# Fitting an antibody Fv to an RCK C-terminal domain-containing protein

Target sequence: MKDIAPVTMQVWIQPHSLYAGKRLSDIPLPEGCYLLGLVRDHRLLEDNSDLEIEINDYILAVALDPTHTAHLDSVLKRIEKHIEMTGAE

Starting Fv: VH: QVQLVQSGAEVKETGESLNISCKVSGNSFTYDYISWVRQMPGNGLEWMGRIYPGDSDTNYRPSFQGHVTISADKSTSTAYLQWRSLKASDTAMYYCARQRGFDPDGPFDYKGFDIWGQGTMVTVSS VL: EIVMTQSPLTLPVTPGAPASISCRSSQSSPSRFGPRLIDWYLQKPGQSPQLLIYLTASRFSGVPDRFSGSGSGTDFTLKISRVEAEDVGVYYCMQSFSSADFGQGTRLEIK

In silico complex, binder last:
Amino acid sequence: MKDIAPVTMQVWIQPHSLYAGKRLSDIPLPEGCYLLGLVRDHRLLEDNSDLEIEINDYILAVALDPTHTAHLDSVLKRIEKHIEMTGAE
Amino acid sequence: QVQLVQSGAEVKETGESLNISCKVSGNSFTYDYISWVRQMPGNGLEWMGRIYPGDSDTNYRPSFQGHVTISADKSTSTAYLQWRSLKASDTAMYYCARQRGFDPDGPFDYKGFDIWGQGTMVTVSS
Amino acid sequence: EIVMTQSPLTLPVTPGAPASISCRSSQSSPSRFGPRLIDWYLQKPGQSPQLLIYLTASRFSGVPDRFSGSGSGTDFTLKISRVEAEDVGVYYCMQSFSSADFGQGTRLEIK
């Protein structure tokens, strides 16, 4: 139990991602989960502005409680409603 | 068993050029950041900048921008810290350190500066 | 530009006693990126720095469990439950994976 530690993840923003064209503030993060940064063209973007997410960005995030990792992963990987409804694409 | 092996100690005069190296052994050079860290005598650690060897993207602490050049050679898995014209205030220990980077095909595995070189002492006399 | 400020700068400790080192970031409220996470490093006399703790609370491989990290927001703490002679050195904090600079260091000494 004393080895419980934050879990980080890197999520590729695919062309059909729900978040392409959205802002970082639009992501409905689970409790205890946070964004660490946005990587574009191998550069970590550190701007204070509410950045617009582009296709092929990588979102870096952390779940401070590891039991929230699956929820965070599923939130960040959400895709366009049509594709999500079919479950295949 | 990634190791960072730095070039040997240097004794120089002001105005001379210098190139020190950090050779990375093992299979992680392309996707790992290599940072350079200065430690002036009797002082703390000071991050100078980093390079992503995959595309040679570099970032510098503003106080070092224009004074040093960080570069990498993928064919030899070696990162470099270069001065065109040394100052006496460049007398310091210089470390290279590895940070796991963003492998698009692998898991994000951040662990800070988990591997450090042995250091290169640079002494610049006026 | 994030400044990491450590306290105390010198920490004399009796062998076997606990020790606590504080690190504070200058940025009180990160805008888009949530709370900061930090790493802790130890530089033993005559050696290169070594990683102790990453992501605020994760112990690096081989680090004894007497070392623990905690904190959130701008305030972070490294604790050593029972200081041993081999723990002597200078402790540095730095913001995780960001291009922030190191804290100024805390020299741990046996008294």

The target was an RCK C-terminal domain-containing protein from unclassified Synechococcaceae, possibly one domain of it. The site centred on strands bearing T8, Q10, L36, V39 and L60, bordered by a loop running from H42 to D50. The structures and effects described here are computed predictions, plausible but untested.

Binder residues always carry the prefix VH or VL, and unprefixed residues belong to the target. Numbering is sequential along each chain. Each mutant was made from the best design so far, called the template.

## The hydrophobic patches and their charged rim

The first mutant combined VH G106V and VL R32K. The glycine had grazed Q10, while the arginine had formed a salt bridge with D50 and a hydrogen bond to the S49 backbone. Predicted binding was essentially unchanged, and the template stayed. The valine made a backbone hydrogen bond to Q10, and the lysine turned toward S25, I27 and L35, so gains may have offset losses.

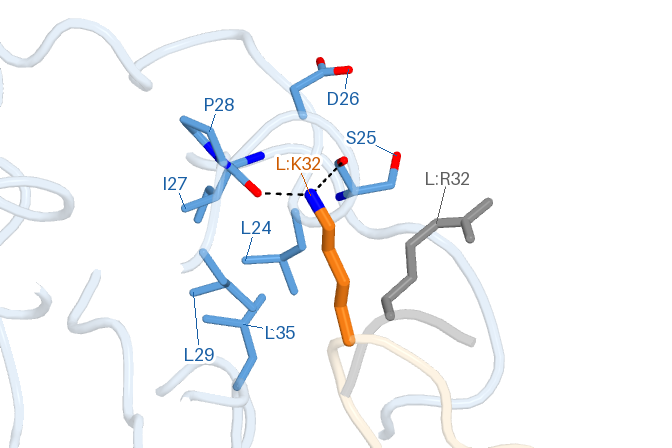
VL R32K near target S25, I27 and L35, with the old binder laid onto the new pose (old side chain gray, new orange, target blue). The close-ups each come from a single predicted structure, whose polar contacts are dashed; only those that persist from model to model count as bonds in the text.

Next came VH F102M, VH F108L and VL S99F. Both phenylalanines, in CDR-H3, had lain against Q10 and L60, while the serine had no lasting contact. The set was predicted to impair binding severely and was dropped. No reliable placement emerged, leaving open whether the lost rings or the added bulk mattered more.

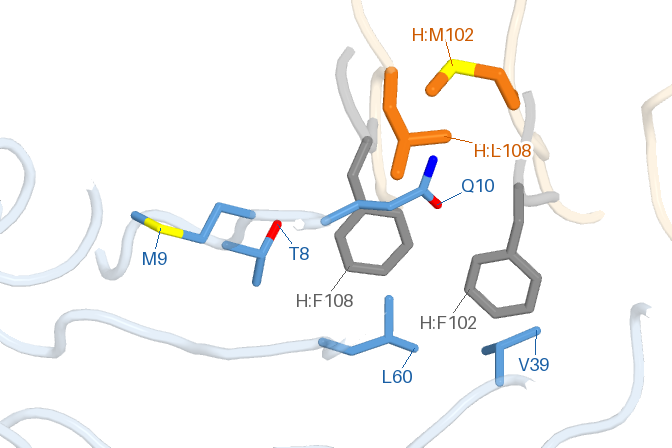
VH F108L and VH F102M laid onto the earlier pose, near target T8, Q10, V39 and L60.

VL F33I was paired with VL S98Y. The CDR-L1 phenylalanine had covered L24, L35, L36 and G37, whereas the CDR-L3 serine lacked a steady partner. Binding was predicted to stay about the same, so neither change was kept. Isoleucine preserved most of that hydrophobic contact, and tyrosine spread along L44 to D47. Losses elsewhere, including the bond from VL R32 to S49, perhaps cancelled the gain.

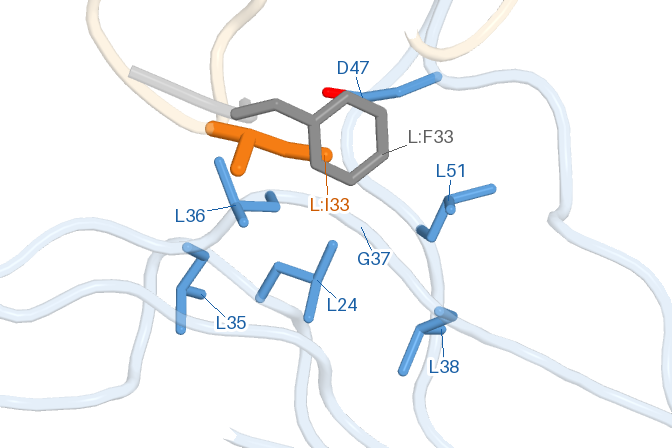
VL F33I beside target L24, L35, L36 and D47.

VH D57S and VH F102Y replaced an aspartate paired with R43 and a ring resting on Q10, V39 and L60. Together they were predicted to impair binding and were discarded. The model could not place this mutant with confidence. Serine cannot form the salt bridge, and the tyrosine hydroxyl may have suited the largely nonpolar patch poorly.

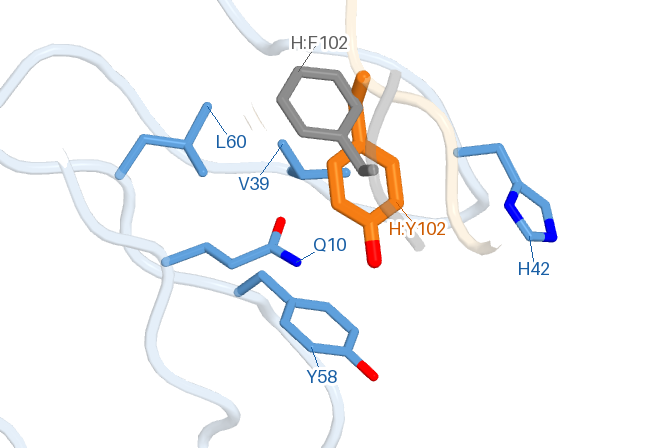
VH F102Y near target Q10, V39, Y58 and L60.

VL F33I and VL S98Y were then joined by VL S58A, at a CDR-L2 serine that had only brushed A5 and P6. This trio was predicted to improve binding and became the template. Alanine settled against P6, isoleucine against L35 to G37 and D47, and tyrosine against L44 to E46. Since the other two changes had been neutral together, alanine apparently tipped the balance, perhaps because a methyl group suits a proline ring better than a hydroxyl does.

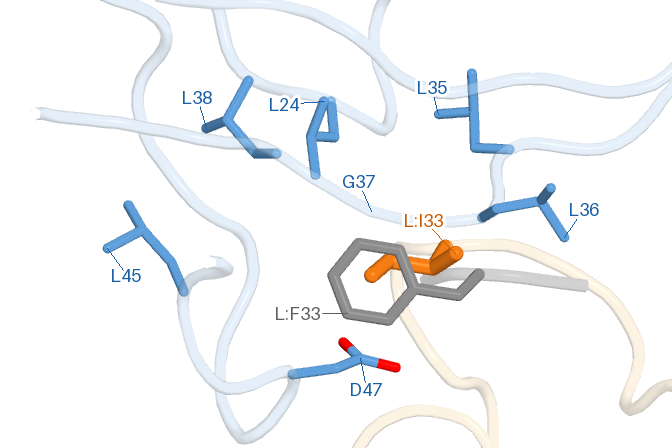
VL F33I beside target L35, L36, G37 and D47.

## The T8 to Q10 strand and the L36 patch

VH Y33F and VH F108Q followed. The tyrosine had scarcely reached L44, while the phenylalanine had touched T8, Q10, L36 and L60, its backbone bonding to T8. The pair, predicted to impair binding greatly, was set aside. Its pose was uncertain, but a polar amide is a plausible misfit between two leucines.

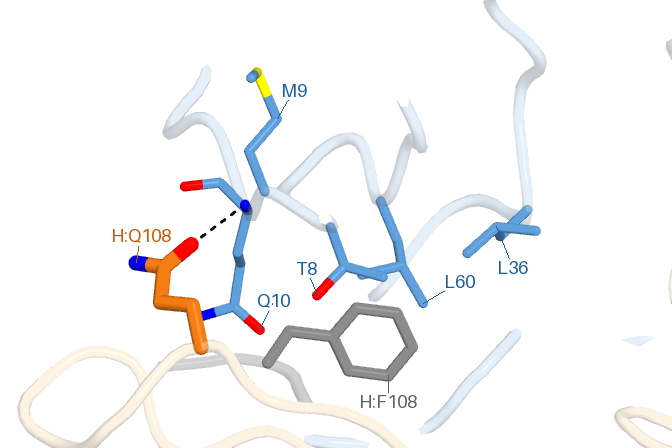
VH F108Q near target T8, Q10, L36 and L60.

Another mutant carried VH P104K, VH F108M and VL I33S. Proline had touched H42, phenylalanine the strand surface around L60, and isoleucine L35 to G37 and D47. These changes were predicted to impair binding and were not retained. Lysine only skimmed Q10 and Y58, methionine kept T8 and L60 but lost Q10 and L36, and serine moved to L24 and S25. Reduced nonpolar cover of L36 may have outweighed a new salt bridge from VH R50 to E46.

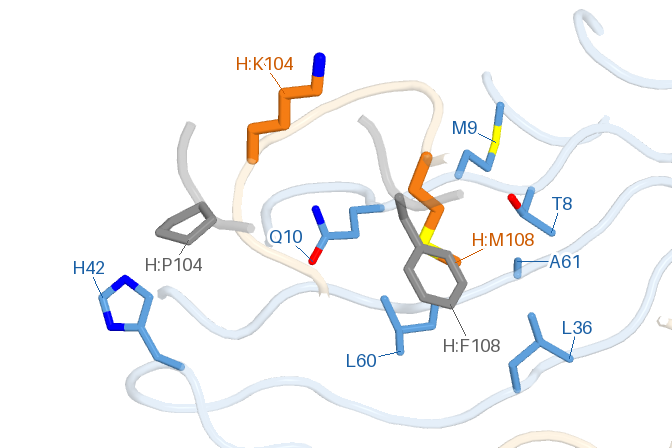
VH F108M and VH P104K near target T8, Q10, H42 and L60.

VH Y52D was combined with VH G106V. The tyrosine had lightly touched H42, and the glycine backbone by now bonded to Q10. Binding was predicted to improve, and both changes entered the template. Aspartate remained marginal at H42 and valine kept the bond, but the backbones of VH D103, VH P104 and VH F108 now also bonded to Q10. Valine, being less flexible than glycine, may have steadied CDR-H3, although its effect was not isolated.

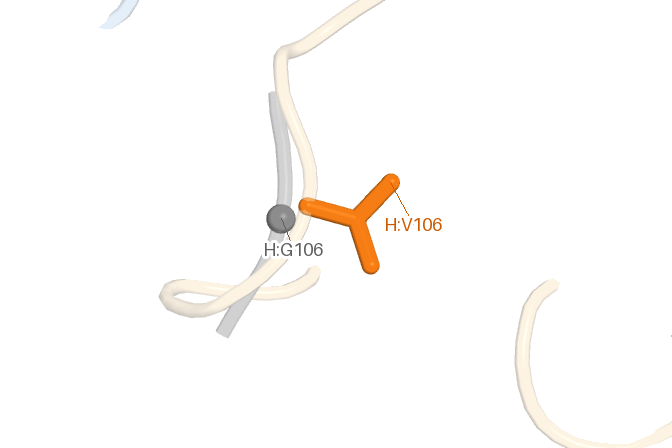
VH G106V, with no target residue near enough to draw.

VH V106T and VL I33V altered the valine bonded to Q10 and the isoleucine touching L24, L36, G37 and D47. The model predicted that they would impair binding, so the template stood. Threonine kept the backbone bond, but the new valine reached only L24 and L35, and neighbouring CDR-L1 residues lost contacts with D47. The shorter side chain may have filled this patch less well, though a cost from threonine could not be excluded.

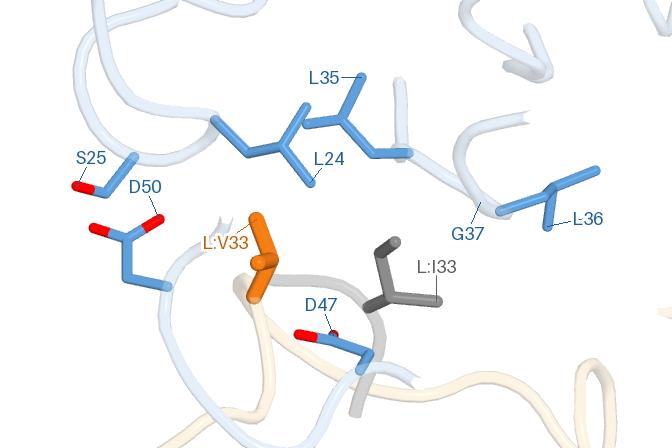
VL I33V near target L24, L35, L36 and D47.

## The strand surface from Y34 to P6

VL R36Q and VL L37Y changed two CDR-L1 neighbours that had both leaned on Y34. Predicted to impair binding sharply, they went no further. Without a dependable pose the cause remained unclear, although lost charge and crowding by the larger ring were both possible.

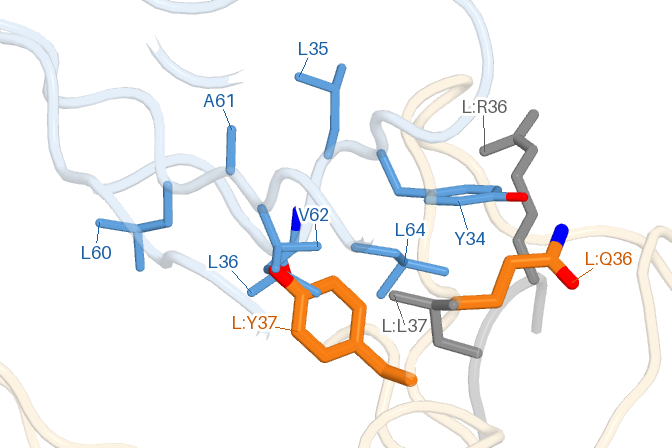
VL L37Y and VL R36Q laid onto the earlier pose, near target Y34, V62 and L64.

VH F108M, VH Y110R and VL I33N were made together. Phenylalanine had covered T8, Q10, L36 and L60, tyrosine had grazed T8, and isoleucine had spanned L24, L36, G37 and D47. This combination was predicted to impair binding severely and was rejected. The Fv shifted, with methionine packing only against L60 and asparagine only against L35. Arginine reached L36 and paired with E46, but apparently could not make up for the lost hydrophobic fit.

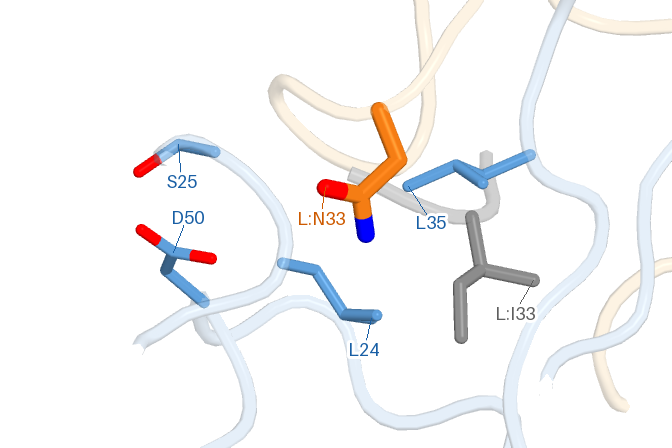
VL I33N near target L24, S25 and L35, with the old binder laid onto the new pose.

VH F108L replaced the same ring, alongside VL L55I at a leucine resting on P6. Predicted binding hardly moved, and the template was retained. The new leucine packed only against T8 and L60, while isoleucine added V62 and L64. Either leucine was an adequate substitute for the ring, or the extra VL contacts compensated.

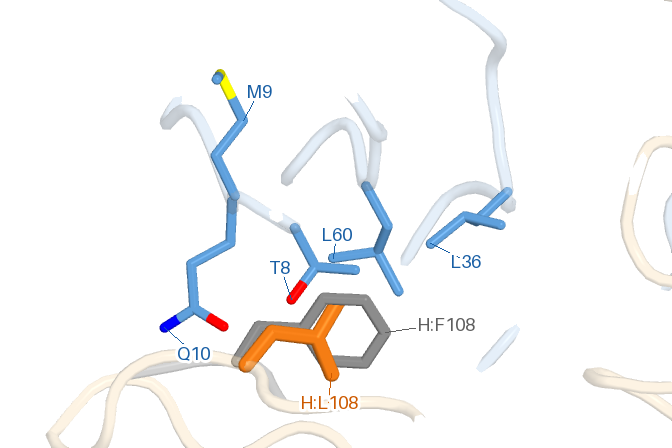
VH F108L near target T8, Q10, L36 and L60.

## The H42 to D50 loop and the V39 patch

VH Q99R was tried with VL R32K. The glutamine had no steady contact, while the VL arginine had touched L24 and hydrogen-bonded with S25 and D47. The pair was predicted to improve binding and was carried forward. The new arginine merely brushed L44, and lysine lay against S49 and D50. Salt bridges appeared from VH D55 to R43 and from VL R36 to D47, suggesting an indirect benefit that could not be assigned to either change.

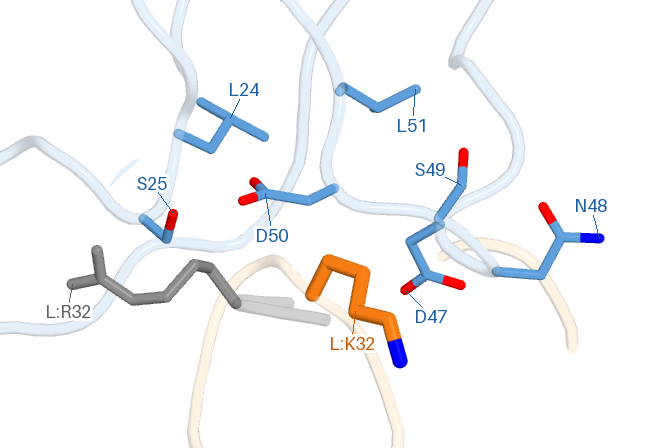
VL R32K near target S25, D47, S49 and D50.

VH F102Y and VH Y110L changed the ring seated on Q10, V39, Y58 and L60 and the tyrosine grazing T8. They were predicted to impair binding greatly, and neither was adopted. Leucine reached L36, and the new tyrosine bonded to Q10 but left Y58 and L60. The Fv shifted, and VH D57 lost its salt bridge to R43. Accommodating the hydroxyl may have pulled the ring off its nonpolar seat.

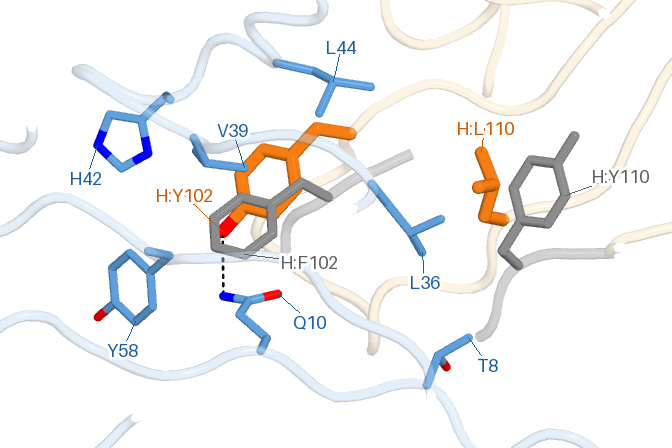
VH F102Y and VH Y110L near target Q10, L36, V39 and H42.

VH F102K and VL K32L replaced that same phenylalanine and the lysine beside S49 and D50. This mutant was predicted to impair binding severely and was discarded. The new lysine only skimmed H42 and L44, while leucine touched S25 and D50. VH P104 and VH V106 lost their bonds to Q10, suggesting that the ring had also helped hold CDR-H3 against the strand.

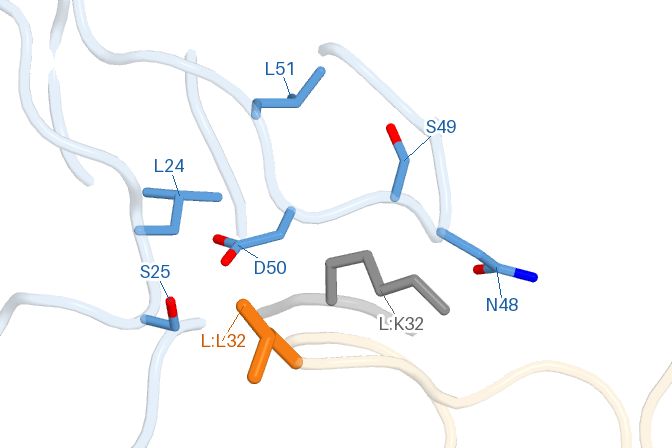
VL K32L near target S25, S49 and D50.

## The whole interface

The best design carried VH Y52D, VH Q99R and VH G106V, with VL R32K, VL F33I, VL S58A and VL S98Y. Together these were predicted to improve binding greatly over the start.

Final Fv: VH: QVQLVQSGAEVKETGESLNISCKVSGNSFTYDYISWVRQMPGNGLEWMGRIDPGDSDTNYRPSFQGHVTISADKSTSTAYLQWRSLKASDTAMYYCARRRGFDPDVPFDYKGFDIWGQGTMVTVSS VL: EIVMTQSPLTLPVTPGAPASISCRSSQSSPSKIGPRLIDWYLQKPGQSPQLLIYLTAARFSGVPDRFSGSGSGTDFTLKISRVEAEDVGVYYCMQSFYSADFGQGTRLEIK

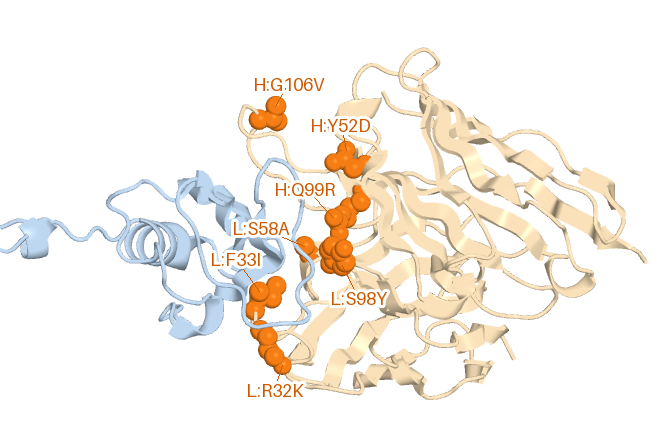
The final complex, with the target pale blue, the binder pale orange and side chains differing from the start as orange spheres.

The predictions favored a hydrophobic centre: phenylalanine at VH 102 over V39 and L60, phenylalanine or possibly leucine at VH 108, and isoleucine or phenylalanine at VL 33 beside L36. VL F97 and VL Y98 extended the cover over L44, and a small nonpolar residue at VL 58 suited P6. Around this centre, they favored CDR-H3 backbone bonds to T8 and Q10, with valine at VH 106, acidic VH 55 and VH 57 facing R43, and basic VL 36 and VL 59 facing D47 and D3.

Although changes were always tested in combination, the predictions argued against polar or charged replacements at VH 102 and VH 108, methionine at either, smaller or polar residues at VL 33, and removing the charges at VH 57 and VL 36.